# Edits to a minibinder against halobacterial thioredoxin

The target is thioredoxin from Halobacteria: MTRATDTELLFEAGVLTAEGEDVSLTDAFASAVDDYEEAFTDCSDDRTRAVRERIDGETLVEAFVELGAVDPRSVAELCALSDRLDTTAEDAWLALLPVLRLFRPDPVPGHGAPAQAIPVAADCLPALTRVYSPALVYVWLDDCPPCESLSARLESTFETPRGVSLFAVYGPRDRAFLDEEYSVTAGPALLFMRDGTIDARLYGDQKGSVLRTELERLS

The starting binder, which is the first template: MDPLEELKEKILEQFKEGQKSVDVVVEVDSEDVSELKEELDDAVNEYNDDDAFGYPLAHSFSVTPREDDKYRVRFSGRLVPLDDFKRFKR

A model of the two together, with the target as the first chain:
Amino acid sequence: MTRATDTELLFEAGVLTAEGEDVSLTDAFASAVDDYEEAFTDCSDDRTRAVRERIDGETLVEAFVELGAVDPRSVAELCALSDRLDTTAEDAWLALLPVLRLFRPDPVPGHGAPAQAIPVAADCLPALTRVYSPALVYVWLDDCPPCESLSARLESTFETPRGVSLFAVYGPRDRAFLDEEYSVTAGPALLFMRDGTIDARLYGDQKGSVLRTELERLS
Amino acid sequence: MDPLEELKEKILEQFKEGQKSVDVVVEVDSEDVSELKEELDDAVNEYNDDDAFGYPLAHSFSVTPREDDKYRVRFSGRLVPLDDFKRFKR
Repeated sequence: MTRATDTELLFEAGVLTAEGEDVSLTDAFASAVDDYEEAFTDCSDDRTRAVRERIDGETLVEAFVELGAVDPRSVAELCALSDRLDTTAEDAWLALLPVLRLFRPDPVPGHGAPAQAIPVAADCLPALTRVYSPALVYVWLDDCPPCESLSARLESTFETPRGVSLFAVYGPRDRAFLDEEYSVTAGPALLFMRDGTIDARLYGDQKGSVLRTELERLS
Repeated sequence: MDPLEELKEKILEQFKEGQKSVDVVVEVDSEDVSELKEELDDAVNEYNDDDAFGYPLAHSFSVTPREDDKYRVRFSGRLVPLDDFKRFKR
């Protein structure tokens, strides 16, 4: 995921605005997302139809329908974004979609994650890692010196495009889901994932050469 | 012996006192690689839930195609020092 060079479209389309160094959603886009989310929270048929109208391919449709069942705002964001980027290729605006999570009213904690990571709730990962594959999931917690070291190495590693989507999960918030779904009970943890399944797991601080080797295996 | 049970036995044997890593290879027929991968992941996670060794296992799984529709599945794992991670509090 190459977020830094792709975000100009979000400004041009009236999704993001800047005031000095502060970036936020435009009021119009935020209102559109809120309106879609209100419509979708209690109506799965409406969510499903909205996805089918905007996404080509049954595999992707199924993944976004699944995502919307746990996180209806994801479908609202998909709808509002696609409405504004209707002349942009699907793969291009889908790659921008996760960036919107950074601007949610109550975002997942991201302060201990590398700048390139998108913080997500763990229960979104089954669908997200099928849509955005291959993926690296970074599970972290506060007061964790090895997490701080690994986060810095991840940030350095992802200064170069890797062709791998980087998600971050705050372990203590999502402990039960991480344990049940992914058998993760400690951090820092790295899950190297392809098509929603785990190819490798690493716990603890890792050397950059190890990270690059596993990232190359995903590609 | 079942390849999965043979692999589990080799993993446990290598992680007895004095060893911090495992590197085991099995060959499997056809397209059963995904099932074997899931079974290996489950076996490692049962090991990680058992505090008998005091370290979680990091692992990597790789597949190399072979002749005659067989696949070489390599499992590599390493015990992680206690100072390199922190468990989530219950």

All structures and binding effects here are computed rather than measured.

1. Does Asp84→Glu, in a binder loop that grazes the target's Pro146, Gly204 and Asp205, enhance affinity over the template? No, predicted affinity is diminished. The mutant cannot be placed reliably on the target, so no contacts explain why the longer acidic side chain fares worse.

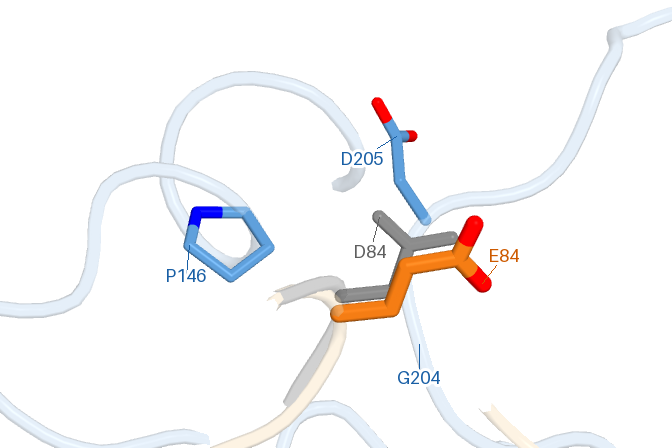
Asp84→Glu near target Pro146, Gly204 and Asp205, with the old side chain gray, the new one orange and target residues blue. Only one of the repeated predictions is pictured each time, with dashes for its possible hydrogen bonds; the text counts only contacts that most of the models share.

2. Does Ala58→Ser, where the binder's second strand rests against target Leu202, favour or disfavour binding? It is predicted to favour binding, and this mutant becomes the template. Serine keeps the Leu202 contact and adds a hydrogen bond to the backbone of target Tyr203. That bond probably outweighs one lost between binder Asn45 and target Ser183.

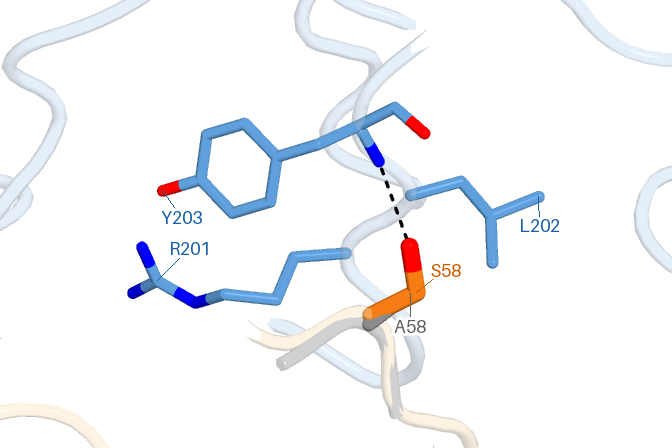
Ala58→Ser with target Arg201, Leu202 and Tyr203.

3. Can you tell me whether Arg78→His, at a third-strand position that only brushes target Gln206, improves or worsens binding? Neither; it looks neutral in the prediction, and the template stays. Histidine finds no lasting partner, and binder Phe88 loses touch with target Leu178. The arginine apparently contributes little.

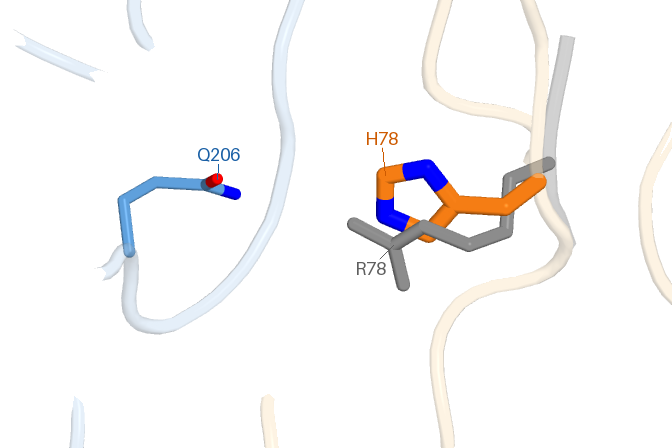
Arg78→His with target Gln206.

4. Is binding diminished by Val80→Leu, which alters a third-strand residue lying against target Tyr203? Yes, predicted binding is greatly diminished. No dependable bound arrangement emerges, so the cause is uncertain. Leucine is also hydrophobic, but its longer reach may not fit where compact valine does.

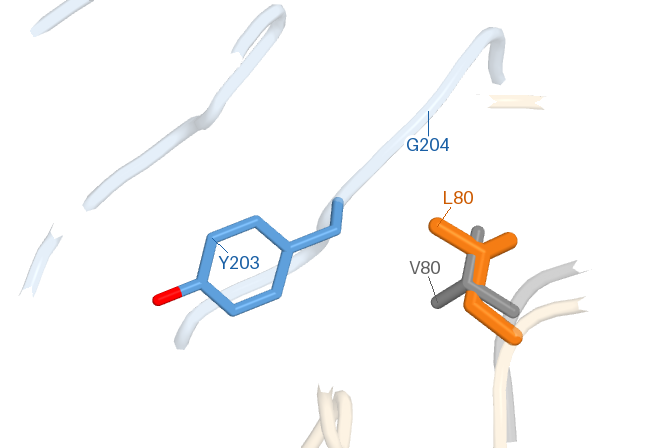
Val80→Leu with target Tyr203 and Gly204.

5. Does Pro56→Leu, at a second-strand position that also touches target Tyr203, reduce the binder's hold? No, the modelled hold becomes firmer, and the edit joins the template. Leucine meets the same tyrosine. It may cover the ring better or suit a strand better than proline does, though the contacts do not settle this.

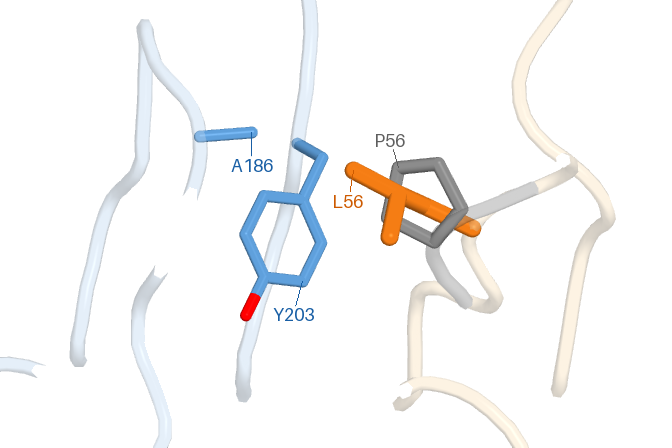
Pro56→Leu with target Ala186 and Tyr203.

6. What is the expected effect of His59→Tyr + Phe85→Val, given that the histidine lies against target Arg201 and pairs with its backbone, while the loop phenylalanine skims target Pro146 and Ala186 to Pro188? The pair is expected to enhance binding, and both edits enter the template. Tyr59 preserves the Arg201 contacts, and Val85 settles against target Ala186 and Tyr203. Binder Lys86 gains contacts with target Asp142 and Cys144, while binder Asp84 lets go of target Gly204 and Asp205. The smaller valine may let the loop seat better, but neither edit is tested alone.

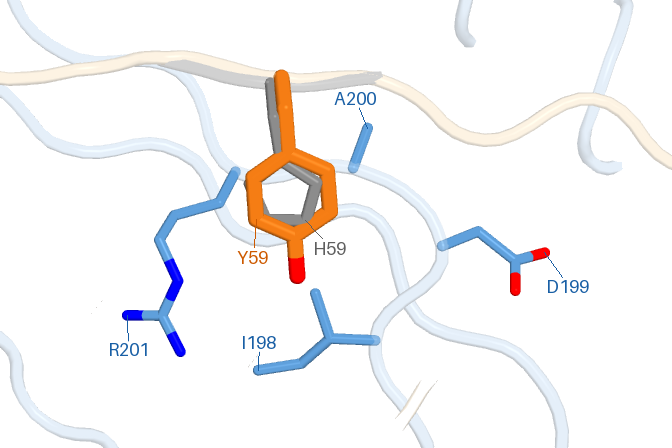
His59→Tyr with target Ile198, Asp199, Ala200 and Arg201.

7. Does Asn45→Phe + Phe88→Leu enhance affinity over the template? The asparagine, in the second helix, touches target Ser183 and hydrogen-bonds to Arg201; the loop phenylalanine sits in a target pocket including Val139, Leu141, Pro172 and Val184. No, computed affinity is diminished. Phe45 retains only the Ser183 contact, and binder Asp41 loses its salt bridge to Arg201. Leu88 stays in the pocket but misses target Val139, Pro172 and Gly187. Either lost polar bonds or poorer filling could be responsible.

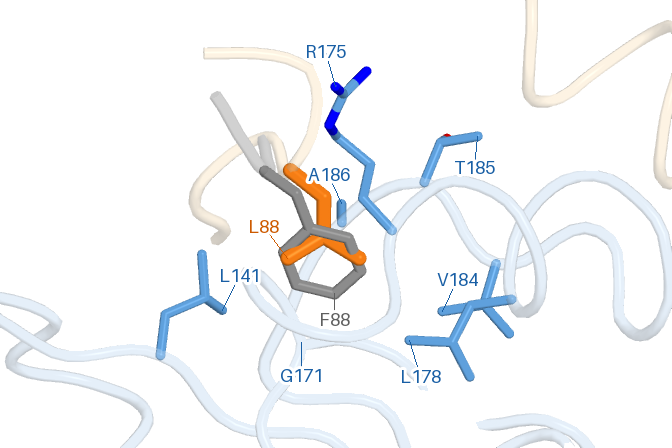
Phe88→Leu with target Leu141, Gly171, Arg175, Leu178 and Val184 to Ala186.

8. Does Asn48→Asp + Val80→Ile favour or disfavour binding, when the asparagine grazes target Tyr203 and the valine presses against it? It is predicted to disfavour binding. Asp48 has no stable contact, Ile80 still meets Tyr203, and binder Arg87 loses its hydrogen bond to target Thr185. As with leucine, extra bulk at position 80 may be unwelcome, although the new charge could also matter.

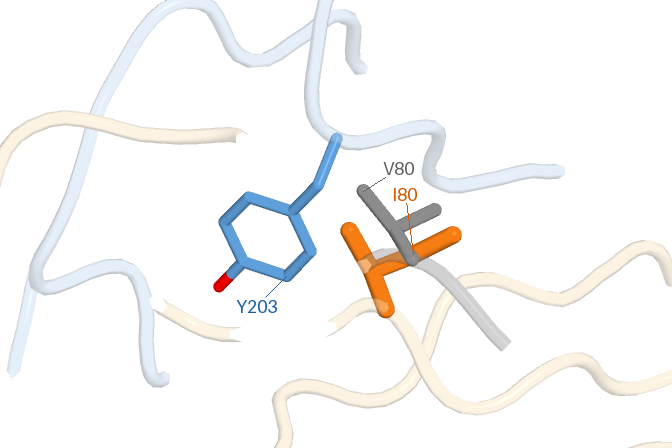
Val80→Ile with target Tyr203.

9. Does Ser60→Lys, replacing a second-strand serine hydrogen-bonded to target Glu214 and Arg217, improve or worsen binding? It worsens predicted binding severely. Lysine touches target Ala200 and forms a salt bridge with Glu214, but brings its positive charge close to Arg217. A small neutral hydroxyl probably suits this spot because it can serve both oppositely charged neighbours.

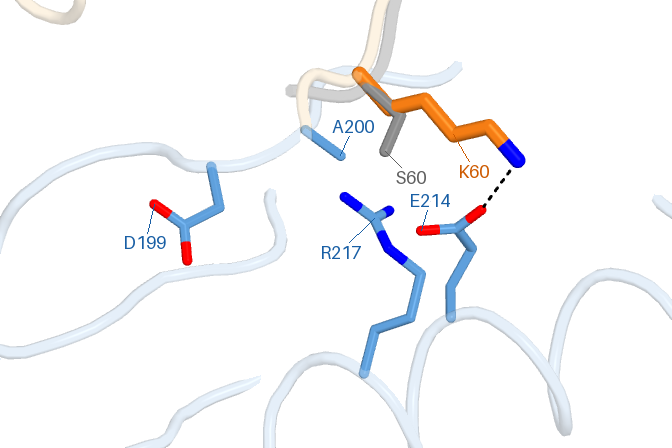
Ser60→Lys with target Asp199, Ala200, Glu214 and Arg217.

10. Is binding diminished by Asn45→Phe + Arg87→His, where the asparagine contacts target Ser183 and Arg201 and the loop arginine hydrogen-bonds to target Thr185? Yes, modelled binding is diminished. Phe45 lies along target Glu181, Tyr182 and Ser183, and His87 rests on target Ala186. Binder Asp49 also comes near the like-charged target Asp179. The added packing seemingly fails to repay the lost hydrogen bonds, though the edits' shares cannot be separated.

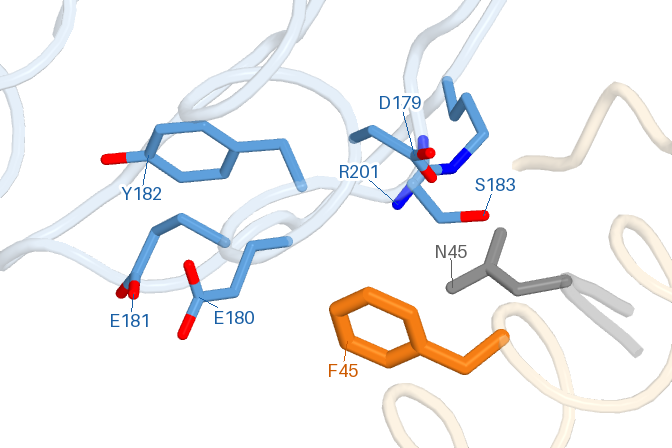
Asn45→Phe with target Asp179 to Ser183 and Arg201.

11. Does Ser58→Ala + Phe61→Leu loosen the hold, given that the serine bonds to the backbone of target Tyr203 and the phenylalanine pairs backbone to backbone with target Asp199? No, the predicted hold is about the same, and the template is kept. Ala58 gives up its hydrogen bond, while Leu61 keeps a pairing that needs no particular side chain. Since serine helped earlier, either leucine compensates or that bond matters less in this template.

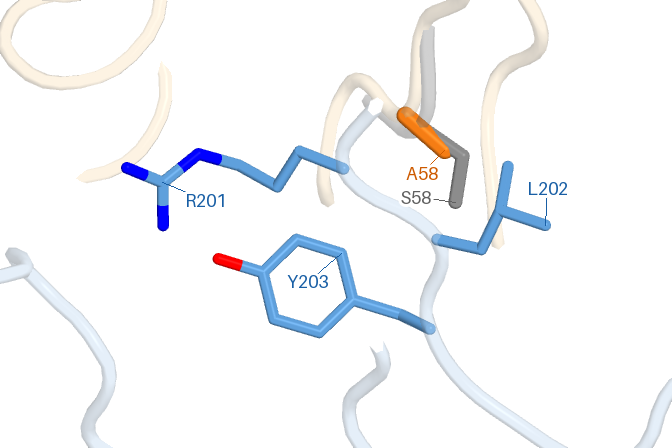
Ser58→Ala with target Arg201, Leu202 and Tyr203.

12. What should we expect from Asp41→Asn, at a second-helix position that forms a salt bridge with target Arg201? It is expected to diminish binding. Asparagine bonds instead to the backbone of target Ile198, and binder Asp49 approaches target Asp179. The two side chains are similar in size, so the lost negative charge is the likely cause.

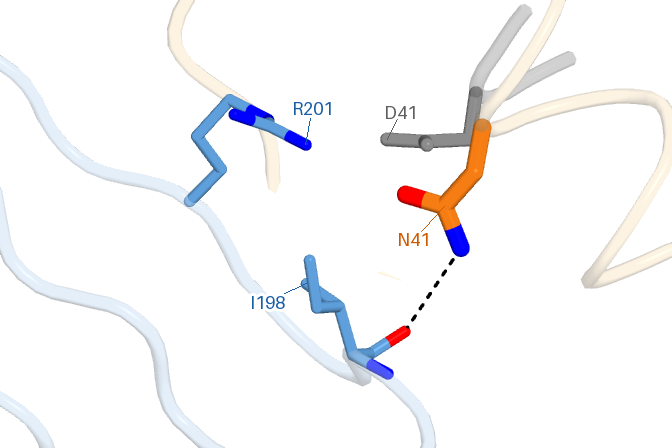
Asp41→Asn with target Ile198 and Arg201.

13. Does Ser58→His + Arg87→Gln, replacing hydrogen-bond partners of target Tyr203 and Thr185 respectively, enhance affinity? No, predicted affinity falls sharply. His58 keeps the serine's contacts, but Gln87 only skims the target, and binder Asn45 loses its bond to target Arg201. Crowding by the histidine ring may add to these losses, although neither edit is isolated.

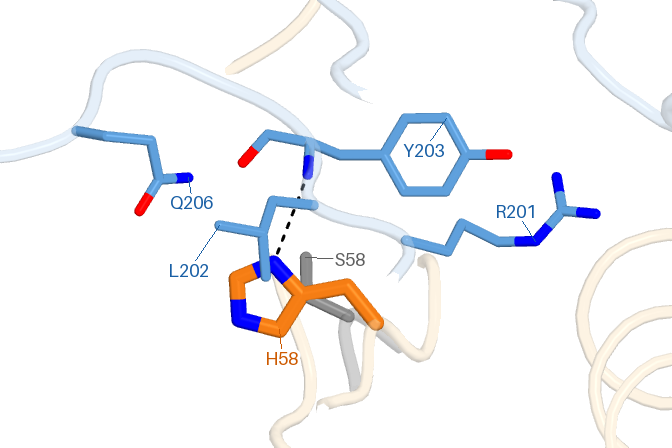
Ser58→His with target Arg201, Leu202, Tyr203 and Gln206.

14. Does Arg90→Gln, where the binder's C-terminal residue leans on target Arg175, favour or disfavour binding? It is predicted to do neither, and the edit is not kept. Glutamine makes only glancing contact with Arg175, suggesting that this terminal packing is dispensable.

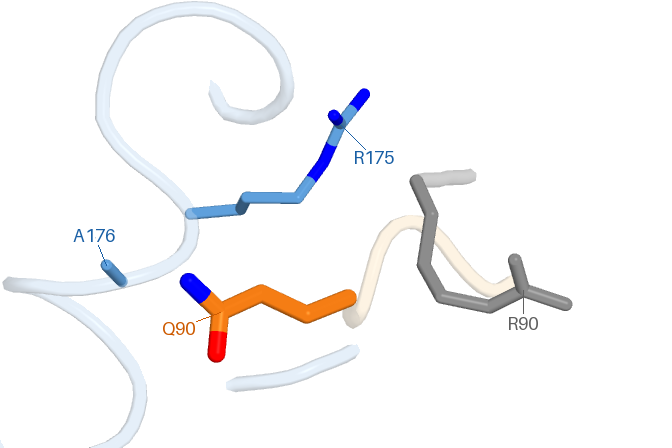
Arg90→Gln with target Arg175 and Ala176.

15. Can you tell me whether Gln14→Ala + Asp68→Gly, at first-helix and loop positions with no lasting target contact, improves or worsens binding? Neither; computed binding looks unchanged, and the template stands. The new residues also stay clear of the target, which probably explains the indifference.

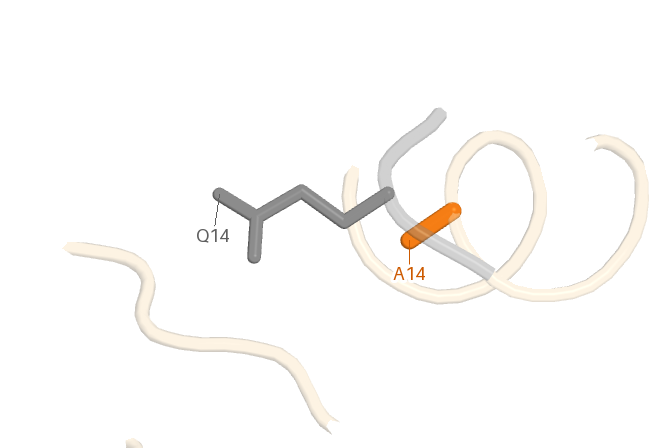
Gln14→Ala, with no target residue near enough to draw.

16. Is binding diminished by Phe61→Tyr + Arg87→Glu, where the old residues hydrogen-bond to target Asp199 and Thr185 respectively? Yes, it is predicted to be diminished. Tyr61 keeps the backbone pairing, rests against Asp199 and adds a bond to the backbone of target Ile198, but Glu87 hardly reaches the target. Losing the Thr185 bond is a plausible cause, shared with the other Arg87 mutants, though each carries a second edit.

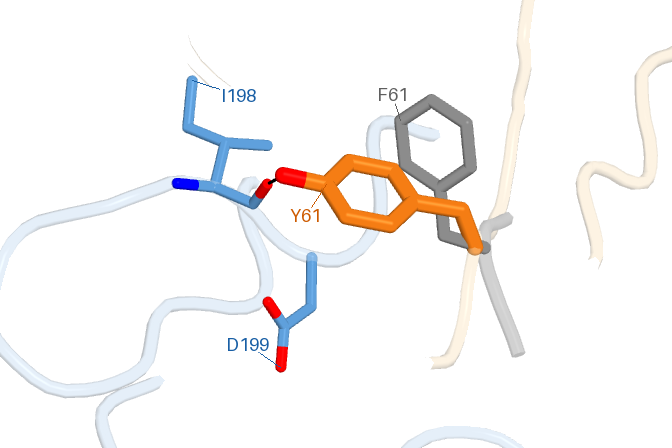
Phe61→Tyr with target Ile198 and Asp199.

17. Does Asn48→Ser + Phe88→Val reduce the hold, when the asparagine brushes target Tyr203 and the phenylalanine fills the pocket around target Leu141 and Val184? Yes, the modelled hold is greatly reduced. The binder shifts, neither new residue keeps steady contact, and binder Asn45 and Arg87 lose their hydrogen bonds to the target. Valine is probably too short to anchor the loop, though the serine may contribute.

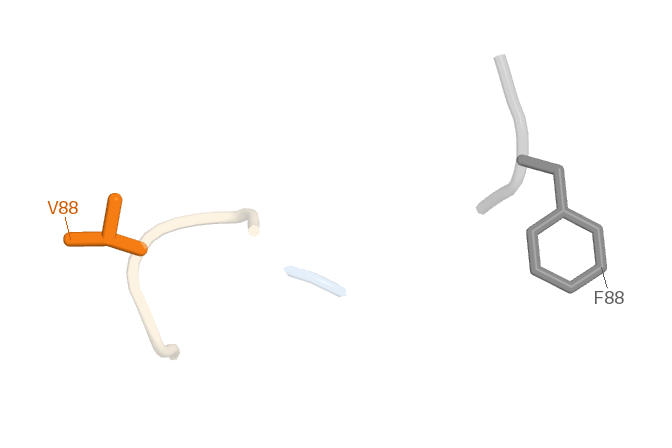
Phe88→Val, with the old binder laid onto the new pose and no target residue near enough to draw.

The best design is mutant 6, which carries Pro56→Leu + Ala58→Ser + His59→Tyr + Phe85→Val and is predicted to bind far better than the start: MDPLEELKEKILEQFKEGQKSVDVVVEVDSEDVSELKEELDDAVNEYNDDDAFGYLLSYSFSVTPREDDKYRVRFSGRLVPLDDVKRFKR

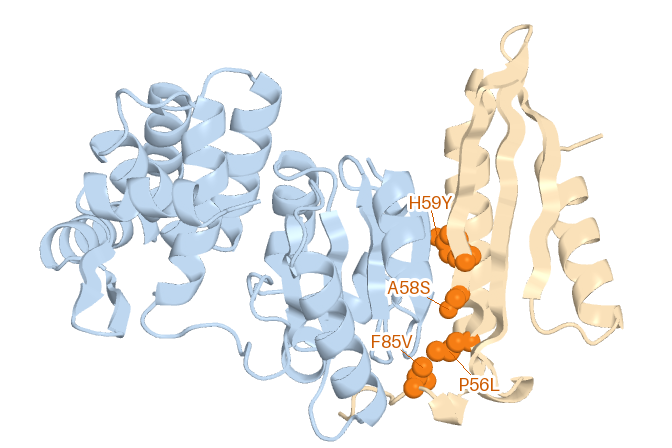
The final complex, with the target pale blue, the binder pale orange and side chains that differ from the start as orange spheres.

What, then, does this target want from a binder? The predictions favour a strand that pairs with the backbone of target Arg201 and Asp199 through binder positions 59 and 61. They favour a small hydroxyl at 60, between target Glu214 and Arg217, and less decisively at 58. Around target Tyr203 they prefer hydrophobic side chains of fitting size: leucine at 56, valine at 80 and, tested only alongside Tyr59, valine at 85. Facing target Arg201, they favour a negative charge at 41 and probably a polar amide at 45.

In the binder's terminal loop, the predictions point to a large aromatic at 88 to fill the pocket and arginine at 87 to bond with target Thr185, although both lessons come from paired edits. Binder Lys37 and Lys86 also contact the target but are untested. The changes to avoid are lysine at 60, more bulk at 80, a longer acid at 84, loss of charge at 41 and, probably, a smaller side chain at 88.